Tuning a helical minibinder against a Nudix hydrolase domain

The target was a Nudix hydrolase domain-containing protein from Candidatus Gottesmanbacteria: MDKNFKYCPRCRTRIIQINRGKELSCEKCGFYYYRNAAPTVAAILVNSKREILLVKRKFPPYKNYWDLPGGFVDDNENLEKALVREVREELNIILDSYGYIGSATDSYPYKGIIYKTIVAVYTSTIEDKITLGDDVVDYCFFPKNNFPNPQFAFPGLAKVVEKYINQNISP

The starting binder had 74 residues: GKMQEMREILQDFEDKMNQYTQQLAHISQEFAQAIKAGNLEAAKDALENIEYVLMLMEDTTEDFVDQIEDVLAQ

The binder's first helix lay along target residues Pro150 to Lys159. Its second crossed the target's Pro60 to Lys63 loop and the strands bearing Ser107, Ile114 and Lys116, reaching Arg20. Every structure and outcome here came from computation, with nothing measured in an assay. Each round modified the best binder so far, called the reference.

The first round put tyrosine in place of Glu30, glutamate in place of Asn49 and phenylalanine in place of Leu56. Relative to the reference, the predicted interaction was weaker. The original residues had hydrogen-bonded to the target's Gln151, hydrogen-bonded to its loop backbone, and packed against its Tyr62, Ser107 and Pro109, respectively. The variant could not be placed reliably, leaving the cause unclear.

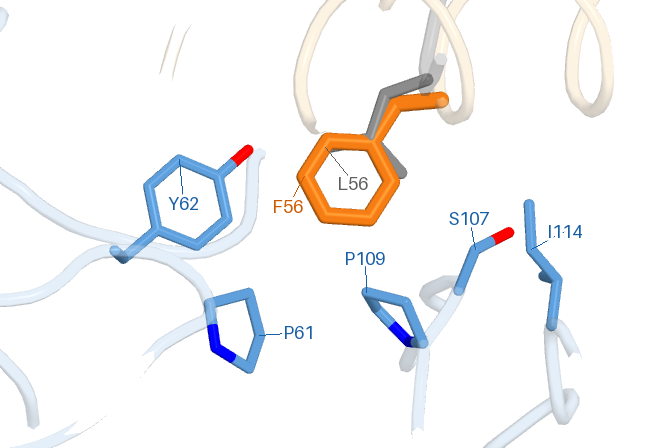
Phenylalanine in place of Leu56 near the target's Tyr62, Ser107 and Pro109, with the old side chain gray, the new orange and target residues blue. The close-ups each come from a single predicted structure, whose polar contacts are dashed; only those that persist from model to model count as bonds in the text.

Next came glutamate in place of Gln19, methionine in place of Tyr20 and arginine in place of Glu69, with no real consequence for predicted complex formation. Both first-helix positions still touched the target's Pro155. Reversing the charge at 69 removed a salt bridge to the target's Arg20, which suggested that this bridge was dispensable.

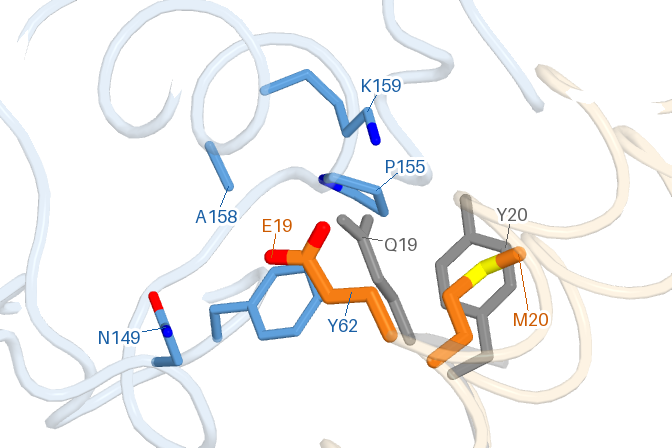
Glutamate in place of Gln19 and methionine in place of Tyr20, near the target's Pro155.

Phenylalanine in place of Gln19, tried alone, tightened binding in the modeled complex and became the reference. Glutamine had rested only on the target's Pro155, whereas the ring also covered Phe152, Ala153, Phe154 and Ala158. A broad, nonpolar side chain probably suited this hydrophobic patch. Binder Gln23 also gained a hydrogen bond to the target's Ala153 backbone.

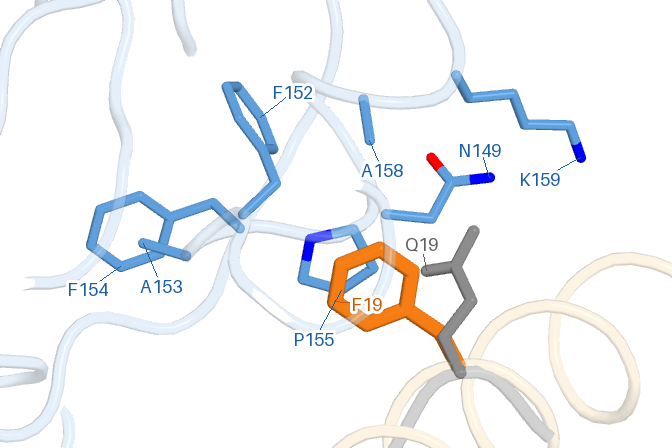
Phenylalanine in place of Gln19, beside target residues Phe152 to Pro155 and Ala158.

Binding-wise, the variant with aspartate in place of Glu41 and phenylalanine in place of Tyr52 was predicted to be unchanged. The shorter acid lost a salt bridge to the target's Lys63. The ring at 52 still lay against the target's Pro60, Pro61 and Pro109, so the hydroxyl seemed unnecessary.

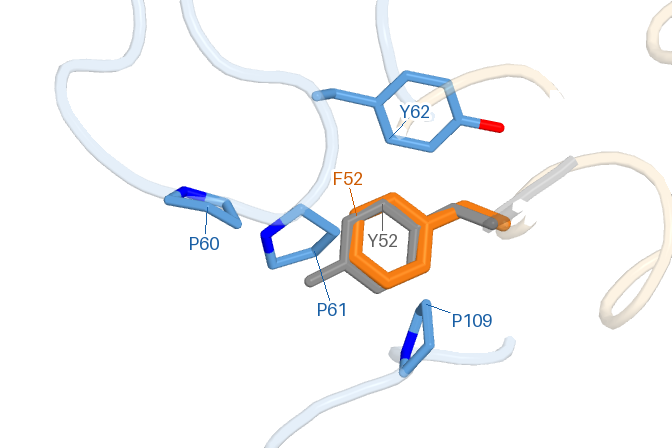
Phenylalanine in place of Tyr52, with the target's Pro60, Pro61 and Pro109.

Isoleucine in place of both Phe19 and Asp59, phenylalanine in place of Asn49 and leucine in place of Asp63 made the computed interaction far weaker. No trustworthy arrangement emerged. The substitutions removed the ring at 19 and the polar groups that had bonded to the target's Tyr62 backbone, Ser107 and Lys116. Any of these losses could have mattered.

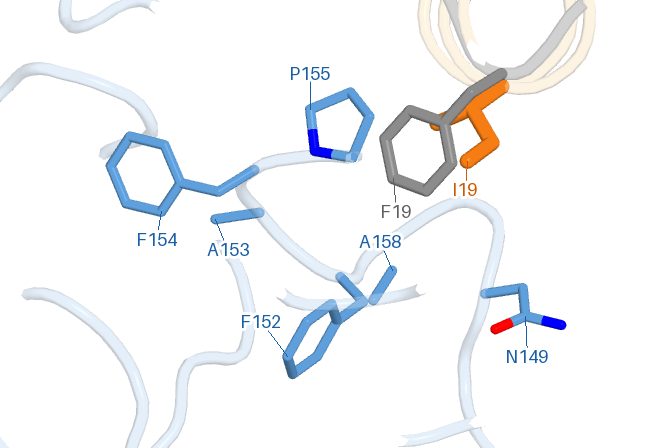
Isoleucine in place of Phe19, near the target's Phe152, Phe154 and Pro155.

Glutamate in place of Gln33 made no appreciable difference to predicted complex formation. Neither side chain held a lasting contact with the target, so the added charge had no obvious partner.

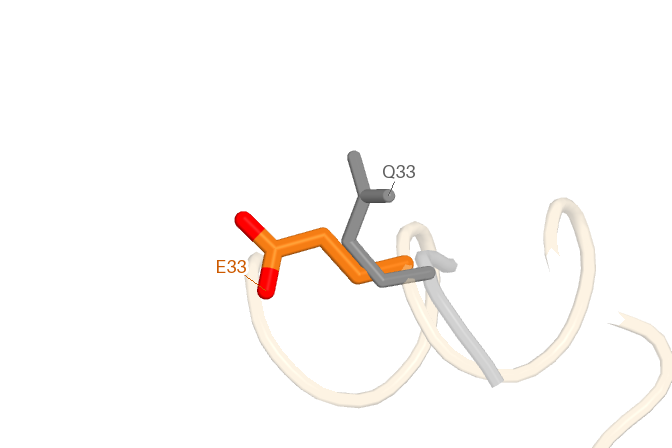
Glutamate in place of Gln33, with no target residue close enough to draw.

The following round put arginine in place of Lys16, valine in place of His26 and alanine in place of Leu56. Modeling suggested tighter binding, and all three were kept. Lysine had leaned on the target's Pro155, while arginine, with its broad charged tip, hydrogen-bonded to Thr105 and paired with Asp106. Valine stayed on the target's Pro150 but gave up Gln151, and alanine only grazed the surface leucine had covered. Arginine's new bonds were a plausible source of the gain, though untested alone.

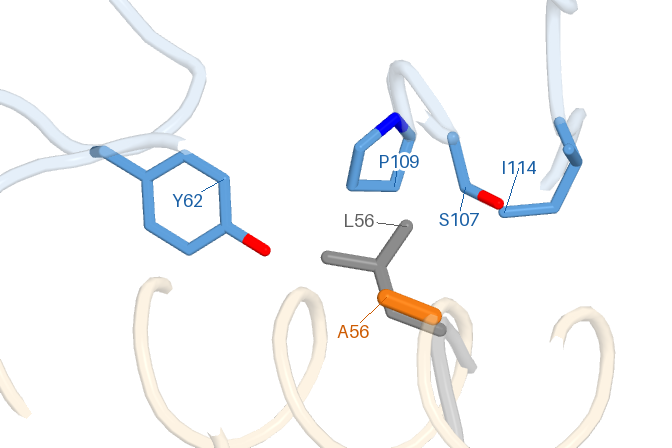
Alanine in place of Leu56, facing the target's Tyr62, Ser107, Pro109 and Ile114.

With lysine in place of Asn49, methionine in place of Tyr52 and glutamate in place of Asp70, predicted binding stayed about level. Lysine traded hydrogen bonds to the target's loop backbone for packing on its Tyr65. Methionine kept most of tyrosine's contacts, and the acid at 70 switched from the target's Arg20 to its Lys22.

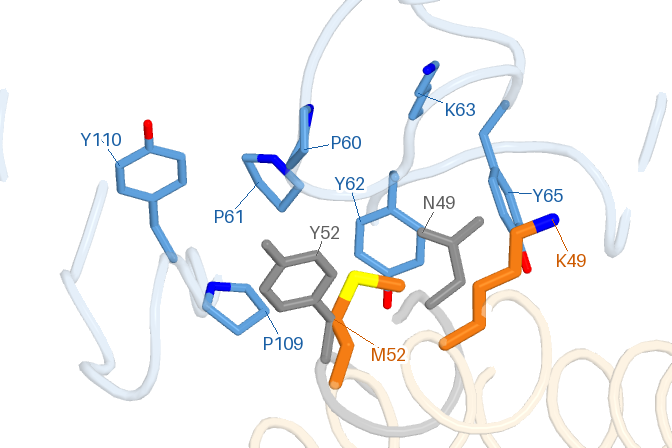
Methionine in place of Tyr52 and lysine in place of Asn49, near the target's Pro61, Tyr62 and Tyr65.

Aspartate in place of Tyr52 and alanine in place of Val53 made the predicted interaction stronger, and this pair entered the reference. Aspartate let go of the target's Pro60, stayed against Pro61, Tyr62 and Pro109, and added a hydrogen bond to the Tyr62 backbone. Alanine merely brushed that tyrosine, where valine had packed against it. The smaller pair may have let the helix settle against the loop.

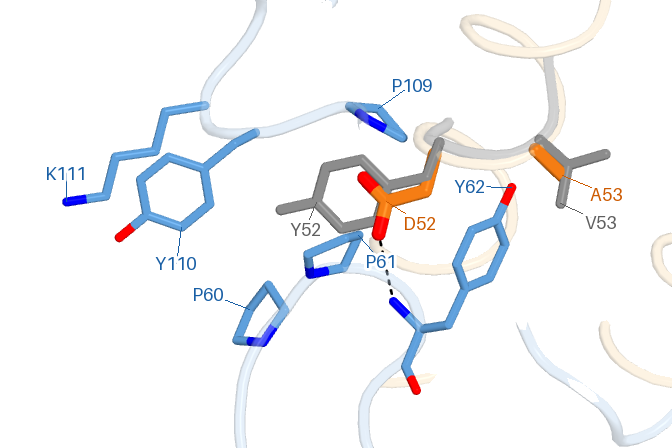
Aspartate in place of Tyr52 and alanine in place of Val53, beside the target's Pro61, Tyr62 and Pro109.

For asparagine in place of Gln22 and leucine in place of Phe31, the computed effect on complex formation was negligible. Either amide at 22 only skimmed the target's Pro150, and position 31 stayed out of the interface.

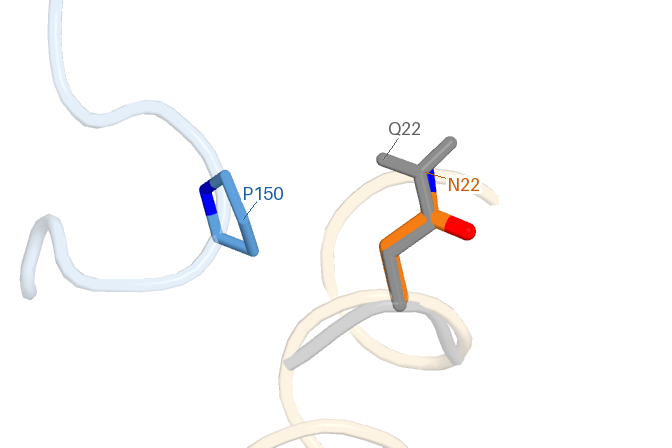
Asparagine in place of Gln22, near the target's Pro150.

The modeled complex suggested that isoleucine in place of Val65 left binding essentially as it was. Neither hydrophobic side chain engaged the target steadily.

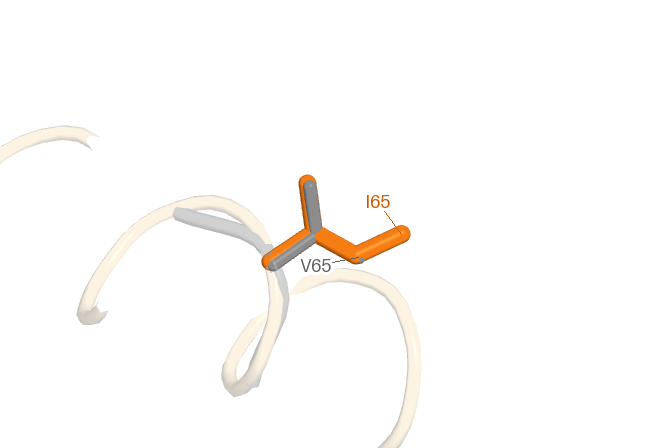
Isoleucine in place of Val65, with no target residue near enough to show.

The variant with aspartate in place of Asn49 and glycine in place of Ala53 was impaired in predicted binding. Position 49 lost its hydrogen bond to the target's Lys63 backbone, and binder Asp52 lost its hold on the target's Pro61 and Tyr62. Glycine, like alanine, hardly met the target, but may have loosened the helix. Alternatively, a second acid beside Asp52 may have unsettled the loop contacts.

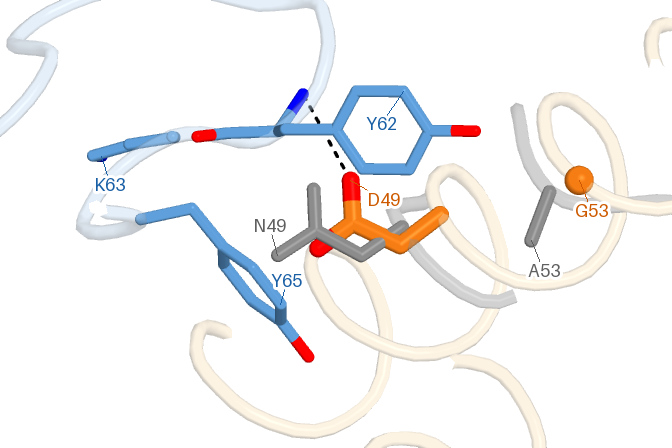
Aspartate in place of Asn49 and glycine in place of Ala53, near the target's Tyr62 and Lys63.

Leucine in place of Phe19, glutamate in place of Asp59, serine in place of Asp66 and alanine in place of Asp70 made the predicted interaction far weaker than the reference's. Leucine touched the target's Asn149 and Pro155 but left Phe152 through Phe154. Glutamate still packed but lost aspartate's bonds to the target's Ser107 and Lys116, and two salt bridges to its Arg20 vanished. Losing the ring probably contributed, given its earlier solo effect.

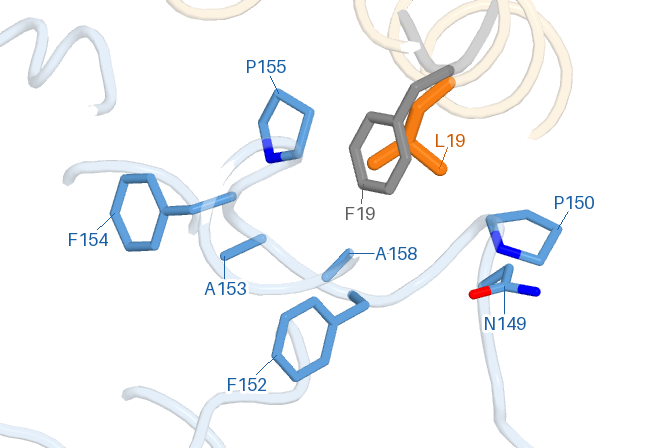
Leucine in place of Phe19, with the target's Asn149, Phe152, Phe154 and Pro155.

Tyrosine in place of Phe13, asparagine in place of Gln22, methionine in place of Ile27 and glutamate in place of Asp52 brought a predicted gain in complex formation, and all were carried forward. Flexible methionine reached the target's Tyr62 as well as the Tyr65 that isoleucine had touched. Asparagine now packed on the target's Pro150, glutamate preserved aspartate's contacts, and position 13 remained uninvolved. The added packing may have helped, but no substitution could be singled out.

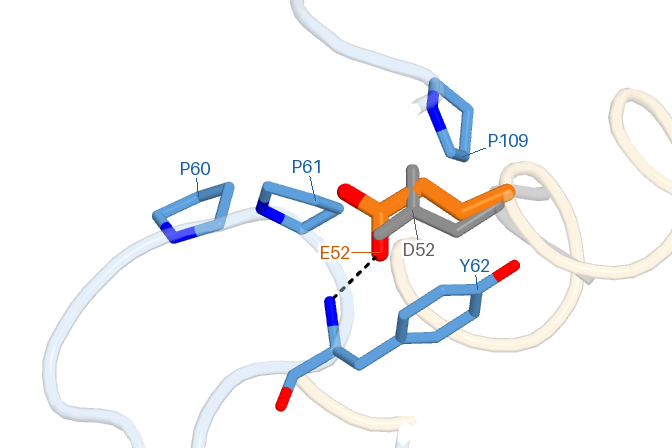
Glutamate in place of Asp52, beside the target's Pro61, Tyr62 and Pro109.

Glutamine in place of both Val26 and Glu52, aspartate in place of Glu30 and lysine in place of Glu41 did not noticeably change modeled binding. Position 26 added contact with the target's Gln151, position 30 kept its hydrogen bond to the target's Tyr65 but lost the packing, and position 41 lost a marginal touch. Gln52 reproduced glutamate's contacts, suggesting that the charge was optional.

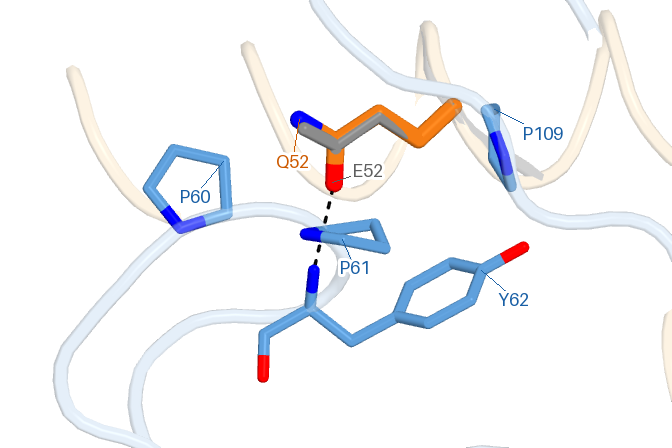
Glutamine in place of Glu52, beside the target's Pro61, Tyr62 and Pro109.

The best design was therefore the reference that introduced Met27, with a confidently modeled interface and far better predicted binding than the start: GKMQEMREILQDYEDRMNFYTNQLAVMSQEFAQAIKAGNLEAAKDALENIEEALMAMEDTTEDFVDQIEDVLAQ

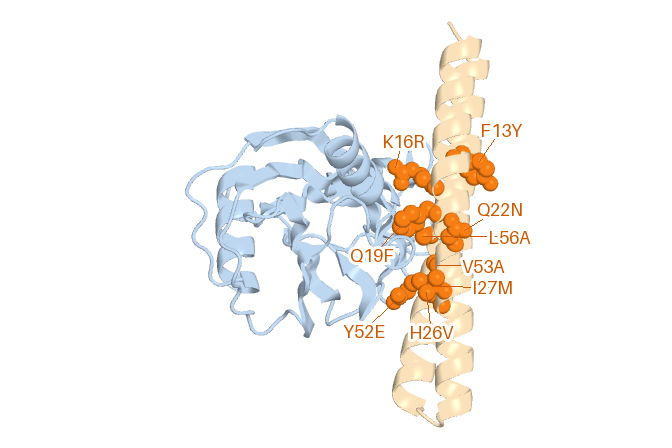
The final complex, with the target pale blue, the binder pale orange and side chains differing from the start as orange spheres.

The predictions most clearly favored phenylalanine at binder position 19, covering the target's Phe152 to Ala158 patch. With less certainty, because the substitutions came in groups, they favored arginine at 16 for the target's Thr105 and Asp106, methionine at 27 for its Tyr62 and Tyr65, an acid or amide at 52 for its Tyr62 backbone, and alanine at 53 and 56. The best design also retained binder Gln23 and Asn49 for backbone hydrogen bonds, and acids at 59, 63, 66 and 70 facing the target's Lys116 and Arg20.

The predictions disfavored combinations containing an aliphatic residue at 19 with Asp59 replaced, an acid or phenylalanine at 49, glycine at 53 or phenylalanine at 56, although none was tested alone. Substitutions at 31, 33, 41 and 65 offered no predicted benefit.